# Designing a minibinder against NADH-quinone oxidoreductase subunit F

The target is NADH-quinone oxidoreductase subunit F from the Terrabacteria group.

Target sequence: MDINVCIGSACHLKGSYDVIKEFQKLLKEYNLEDKITLKGAFCLNHCVEAVSTKIDNEKVISMTPEKVKPLLEEIAKEHKWNI

Starting binder: SFKENFEELKSHPDRPASELILDYVNMVWAIKQGLIEGPEMTKEELKEFAKLVKKNMPGEVTAERIKEEFERENLKVEEEVLEEVMERIIEALQ

Modelled complex:
Amino acid sequence: MDINVCIGSACHLKGSYDVIKEFQKLLKEYNLEDKITLKGAFCLNHCVEAVSTKIDNEKVISMTPEKVKPLLEEIAKEHKWNI
Amino acid sequence: SFKENFEELKSHPDRPASELILDYVNMVWAIKQGLIEGPEMTKEELKEFAKLVKKNMPGEVTAERIKEEFERENLKVEEEVLEEVMERIIEALQ
Repeated sequence: MDINVCIGSACHLKGSYDVIKEFQKLLKEYNLEDKITLKGAFCLNHCVEAVSTKIDNEKVISMTPEKVKPLLEEIAKEHKWNI
Repeated sequence: SFKENFEELKSHPDRPASELILDYVNMVWAIKQGLIEGPEMTKEELKEFAKLVKKNMPGEVTAERIKEEFERENLKVEEEVLEEVMERIIEALQ
């Protein structure tokens, strides 16, 4: 599974570094590094309010550092991964 | 990949130099984080990018000018990465 976080200038100003750092922290804490690949990309849609993020080929979503934990918990629940 | 992101960066060439440089900083940072796979720019691609930066920053391109723009715009980056990027750009303009 791939999670792409926007690293463009606009998303940088909206806190993309903090979103990525939170993903990296929780992927390690939850032992998900072998199941989820975190990537950076420019070509994500800028229509979202916060940091543009894409899970596999799904629609672009708005991310903040606070939303990372519940997102990963929901993904793990859907895939029945122990975290 | 780096190449795909670099092509996207070049598709929007008429931007402030600080925005172009920040995009490159973020790509180099992303490689160091394992978020983007290489290879990075060739020497020829780096010269092309550096000319694009100079076009959008009239006058001499120096580390001091780039740092002043980043400070003025409150652009918070990993300092080591910014220094590396500035060195590459300035060398490519020789």

All structures and binding effects here are computer predictions, not laboratory measurements.

## L22→S

Q: Would you expect the binder mutation L22→S to help it engage the target?

A: No, it should hinder engagement. L22, in helix 2, packs against target S9 and H12. Serine hydrogen-bonds to S9 but leaves H12, and binder K76 loses its backbone bond to H12. The new bond apparently cannot replace leucine's bulk.

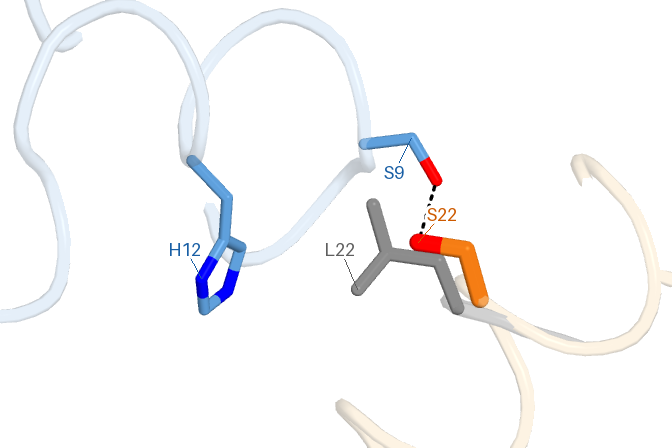
L22→S beside target S9 and H12, with the old side chain gray, the new one orange and target residues blue. The close-ups each come from a single predicted structure, whose polar contacts are dashed; only those that persist from model to model count as bonds in the text.

## D23→E and L35→F

Q: Can I order D23→E with L35→F without worrying about losing binding?

A: No, predicted binding drops sharply. In helix 2, glutamate keeps aspartate's hydrogen bonds to target S9 but packs against G8 and S9 instead of F42. The loop phenylalanine adds target Q24 to leucine's contacts, while helix 1 loses several contacts with F42. Either mutation could be responsible.

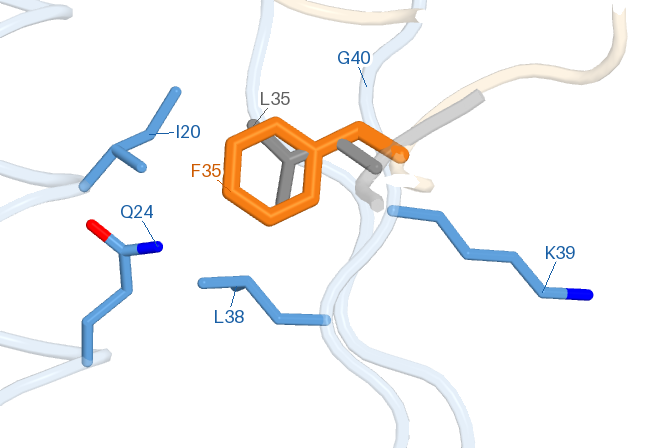
L35→F with target I20, Q24, L38, K39 and G40.

## W29→S and Q33→H

Q: Tighter or looser binding after W29→S and Q33→H?

A: Much looser, by prediction. In helix 2, W29 rests on target Y17 and I20, and Q33 hydrogen-bonds to target Q24. The mutant cannot be placed reliably, so its contacts are unknown. Losing tryptophan's broad ring is a plausible but unproven cause.

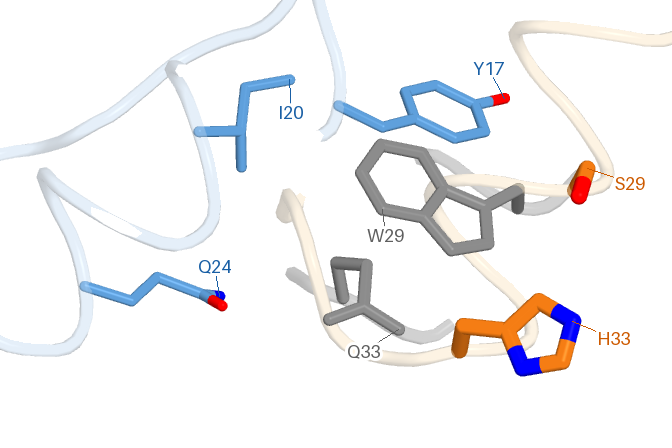
W29→S and Q33→H with target Y17, I20 and Q24.

## D23→I and N26→Q

Q: Tell me plainly whether D23→I with N26→Q helps or harms binding.

A: It harms predicted binding. On helix 2, D23 hydrogen-bonds to target S9, and N26 to target H12, Y17 and the I7 backbone. Both replacements only graze the target. Isoleucine's side chain cannot hydrogen-bond, and glutamine may be too long.

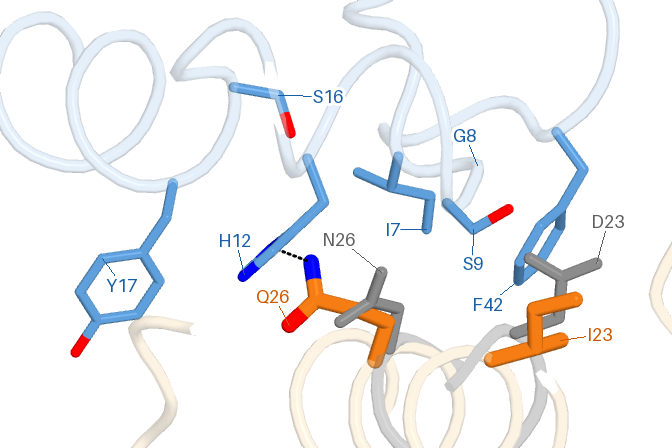
D23→I and N26→Q near target I7, S9, H12 and Y17.

## L22→F

Q: Give me a call on L22→F: keep, cut, or indifferent?

A: Cut; modelled binding worsens. Phenylalanine still packs against target S9 and H12, but binder N26 loses target Y17 and binder L9 loses target F42. The larger ring may shift the binder's seating.

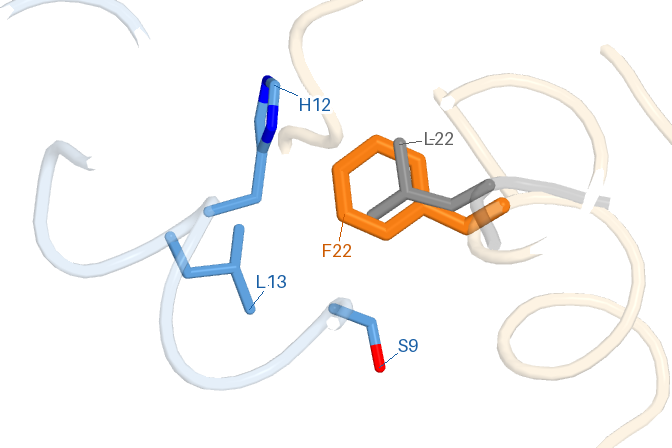
L22→F with target S9, H12 and L13.

## E8→L and L35→F

Q: Any binding penalty from E8→L with L35→F?

A: Yes, a large predicted penalty. In helix 1, position 8 keeps target F42 but loses C43. F35 again reaches target Q24, while binder Q33 loses its bond there and binder N26 loses Y17. Both mutants carrying F35 fare badly, suggesting crowding, though neither isolates it.

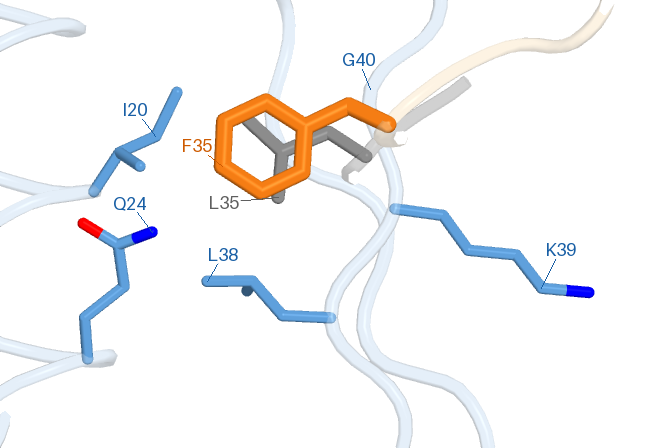
L35→F amid target I20, Q24, L38, K39 and G40.

## K76→N and E78→L

Q: Would you expect K76→N with E78→L to help the binder engage the target?

A: No, engagement should weaken. Loop position 76 keeps its backbone bond to target H12, and 78 only brushes target Y17 before and after, losing a faint touch on K21. These contacts do not explain the decline.

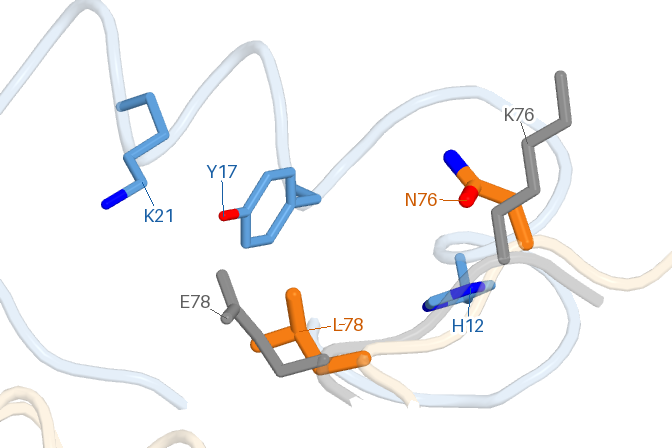
K76→N and E78→L near target H12, Y17 and K21.

## L35→I

Q: Can I order L35→I without worrying about losing binding?

A: Yes, binding should improve. Isoleucine keeps this loop's packing against target I20, L38 and K39 and its backbone bond to G40, and now packs on G40 too. Binder N5 gains a bond to the G40 backbone, although Q33 loses one to target Q24. Branching nearer the backbone probably suits this strand. This mutant becomes the best design so far.

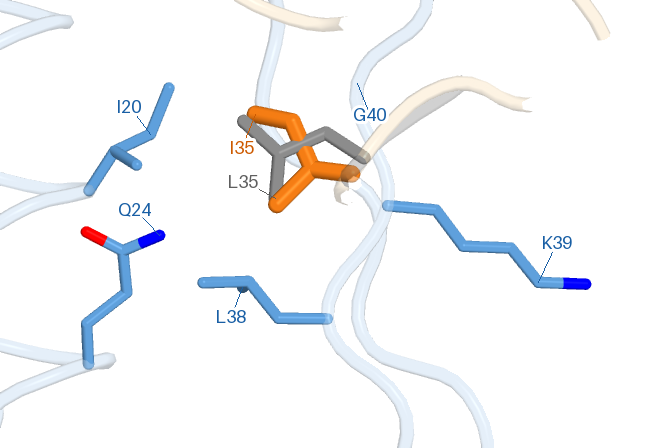
L35→I with target I20, L38, K39 and G40.

## N5→L and L22→A

Q: Tighter or looser binding after N5→L and L22→A?

A: Far looser in the prediction. In helix 1, leucine packs against target A41 and F42 but forfeits asparagine's bonds to the G40 and F42 backbone. A22 leaves target H12 and scarcely reaches S9. Either loss could matter.

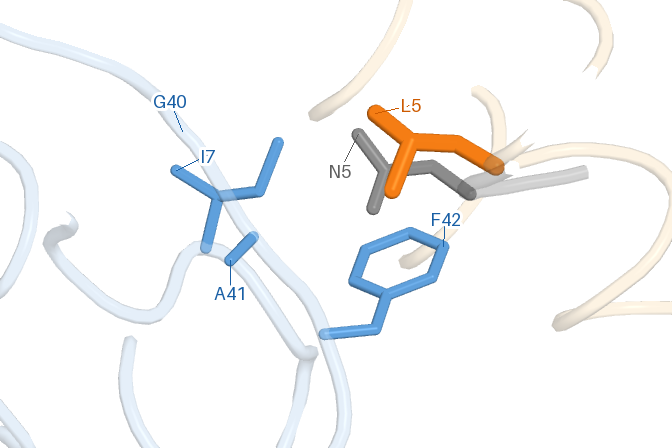
N5→L with target I7, G40, A41 and F42.

## Q33→L

Q: Tell me plainly whether Q33→L helps or harms binding.

A: It greatly harms predicted binding. A bond from Q33's backbone to target Q24 gives way to packing. Binder K76 gains a salt bridge to target D18, but hydrogen bonds to target G40, S9 and Y17 disappear, suggesting that the whole binder shifts.

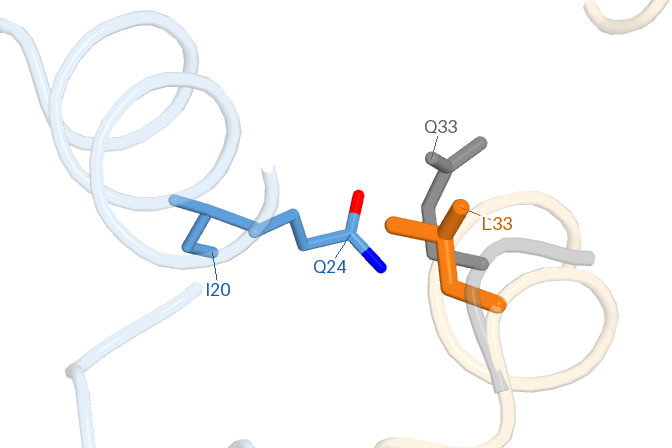
Q33→L with target I20 and Q24.

## L22→I

Q: Give me a call on L22→I: keep, cut, or indifferent?

A: Cut; computed binding is much worse. Isoleucine still packs against target S9 and H12, but binder E19 and D23 each lose a hydrogen bond to S9. Branching near the backbone may disturb this stretch of helix.

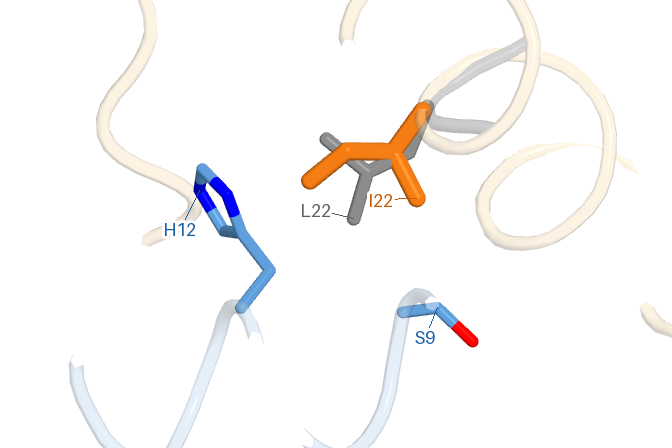
L22→I with target S9 and H12.

## L22→K and E78→W

Q: Any binding penalty from L22→K with E78→W?

A: Yes, a heavy one is predicted. W78 gains packing on target Y17, but K22 retains only target S9, and binder N26 and K76 lose their bonds to H12. Lysine may support that histidine poorly, though tryptophan could share the blame.

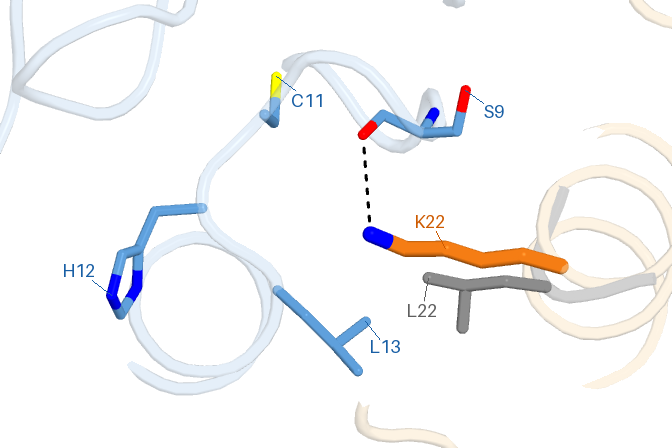
L22→K with target S9, C11, H12 and L13.

## L22→E and I35→L

Q: Would you expect L22→E with I35→L to help the binder engage the target?

A: No, it should strongly hinder engagement. E22 loses target H12, as does binder N26's hydrogen bond, and L35 gives up packing on target G40. Undoing the earlier gain probably compounds a poor fit at 22.

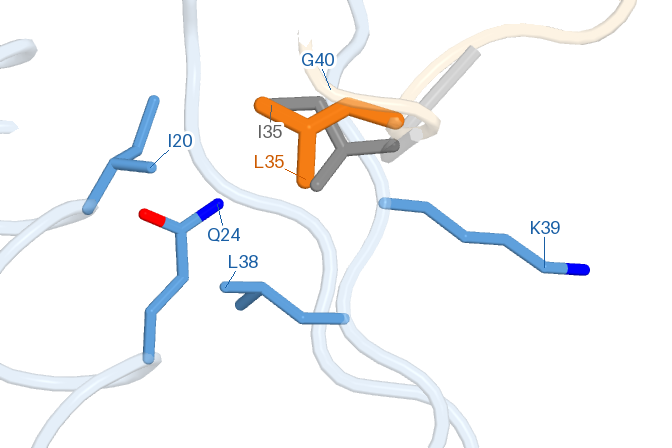
I35→L with target I20, L38, K39 and G40.

## N5→H and D23→E

Q: Can I order N5→H with D23→E without worrying about losing binding?

A: Yes, binding should improve. H5 loses asparagine's hydrogen bonds but stays against target F42, where binder F2 replaces E8 and L9. E23 keeps both bonds to target S9 and trades F42 for packing on G8 and S9, perhaps through its longer reach. Credit cannot be divided, and both mutations join I35 in the best design so far.

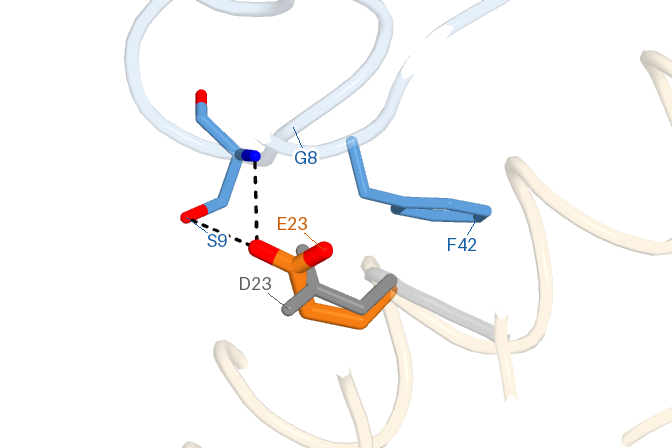
D23→E with target G8, S9 and F42.

## E23→D and L75→I

Q: Tighter or looser binding after E23→D and L75→I?

A: Looser, as modelled. Aspartate keeps the bonds to target S9 but loses the packing on G8 and S9. Loop position 75 hardly meets the target either way, making the shorter acid the likelier cause.

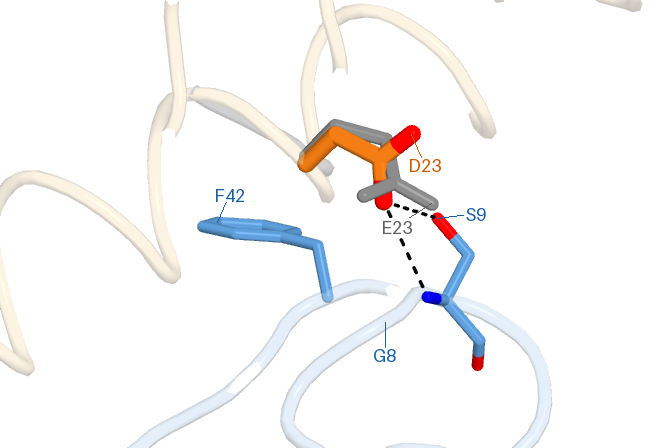
E23→D with target G8, S9 and F42.

## E23→D and E68→K

Q: Tell me plainly whether E23→D with E68→K helps or harms binding.

A: It harms computed binding. D23 again loses packing on target G8 and S9, while position 68, in helix 4, has no lasting target contact. The repeated decline points toward glutamate's extra methylene, without isolating it.

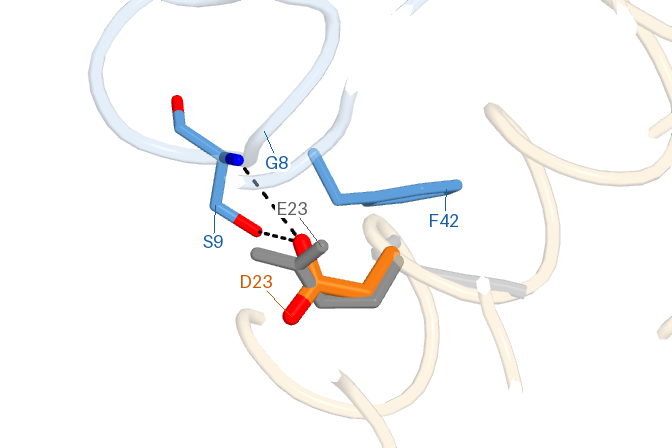
E23→D beside target G8, S9 and F42.

## E73→R

Q: Give me a call on E73→R: keep, cut, or indifferent?

A: Indifferent; predicted binding is about flat. Neither side chain at this helix 4 position steadily contacts the target, which probably explains why reversing the charge matters little. E73 stays.

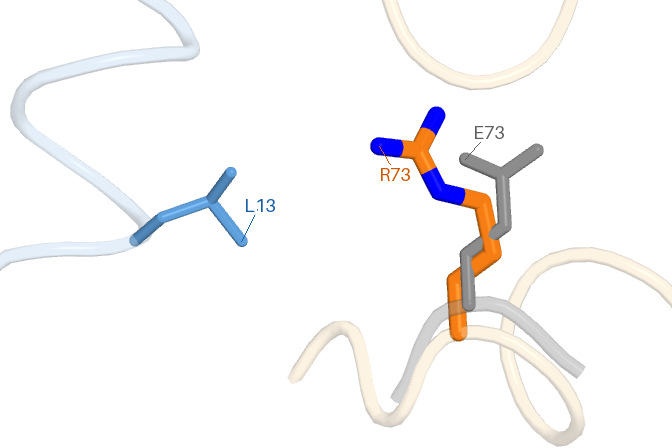
E73→R with target L13.

## E23→G

Q: Any binding penalty from E23→G?

A: Yes, a severe predicted penalty. Glycine loses both hydrogen bonds to target S9 and the packing on G8 and S9, and may also loosen helix 2. A regained backbone bond from binder E19 to S9 apparently cannot compensate.

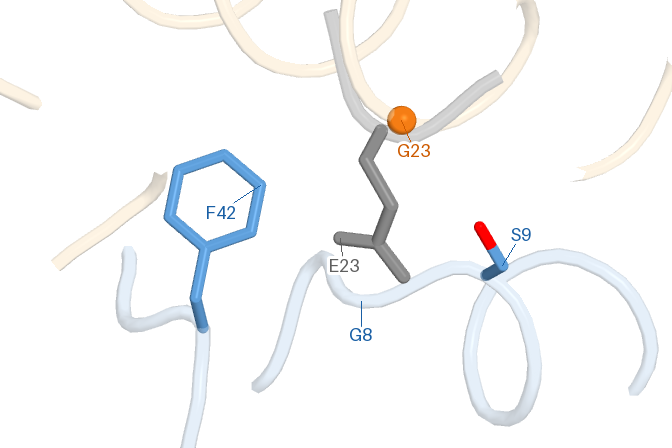
E23→G with target G8, S9 and F42.

## What this target wants from a binder

The best design overall carries N5→H, D23→E and L35→I. It is predicted to bind far better than the starting binder, with a confidently modelled interface.

Final binder: SFKEHFEELKSHPDRPASELILEYVNMVWAIKQGIIEGPEMTKEELKEFAKLVKKNMPGEVTAERIKEEFERENLKVEEEVLEEVMERIIEALQ

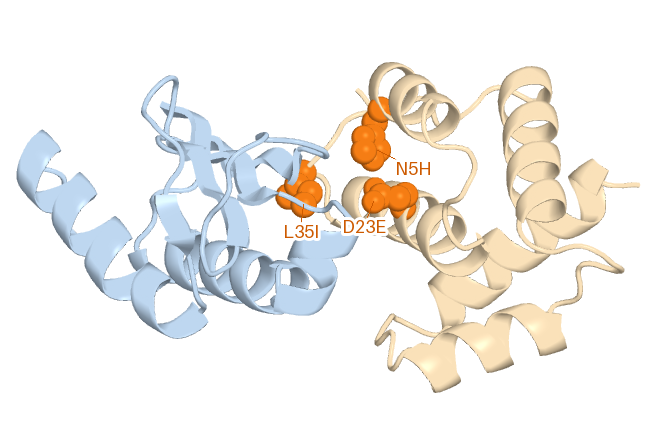
The final complex, with the target pale blue, the binder pale orange and the mutated side chains as orange spheres.

The predictions favor leucine at binder position 22 against target S9 and H12, glutamate at 23 bonding to S9, and isoleucine at 35 against target I20 and the L38–G40 strand. They also favor retaining binder N26, a short amide bonding to target I7, H12 and Y17, and the aromatic W29 over Y17 and I20, though neither was mutated alone. Binder F2, H5 and M27 cover target F42, and K76's backbone holds target H12.

The predictions disfavor every replacement tried at 22, glycine at 23, leucine at 33 and, less certainly, phenylalanine at 35. Hydrophobicity alone is a poor guide: the same leucine-to-isoleucine swap improves predicted binding at 35 and sharply weakens it at 22.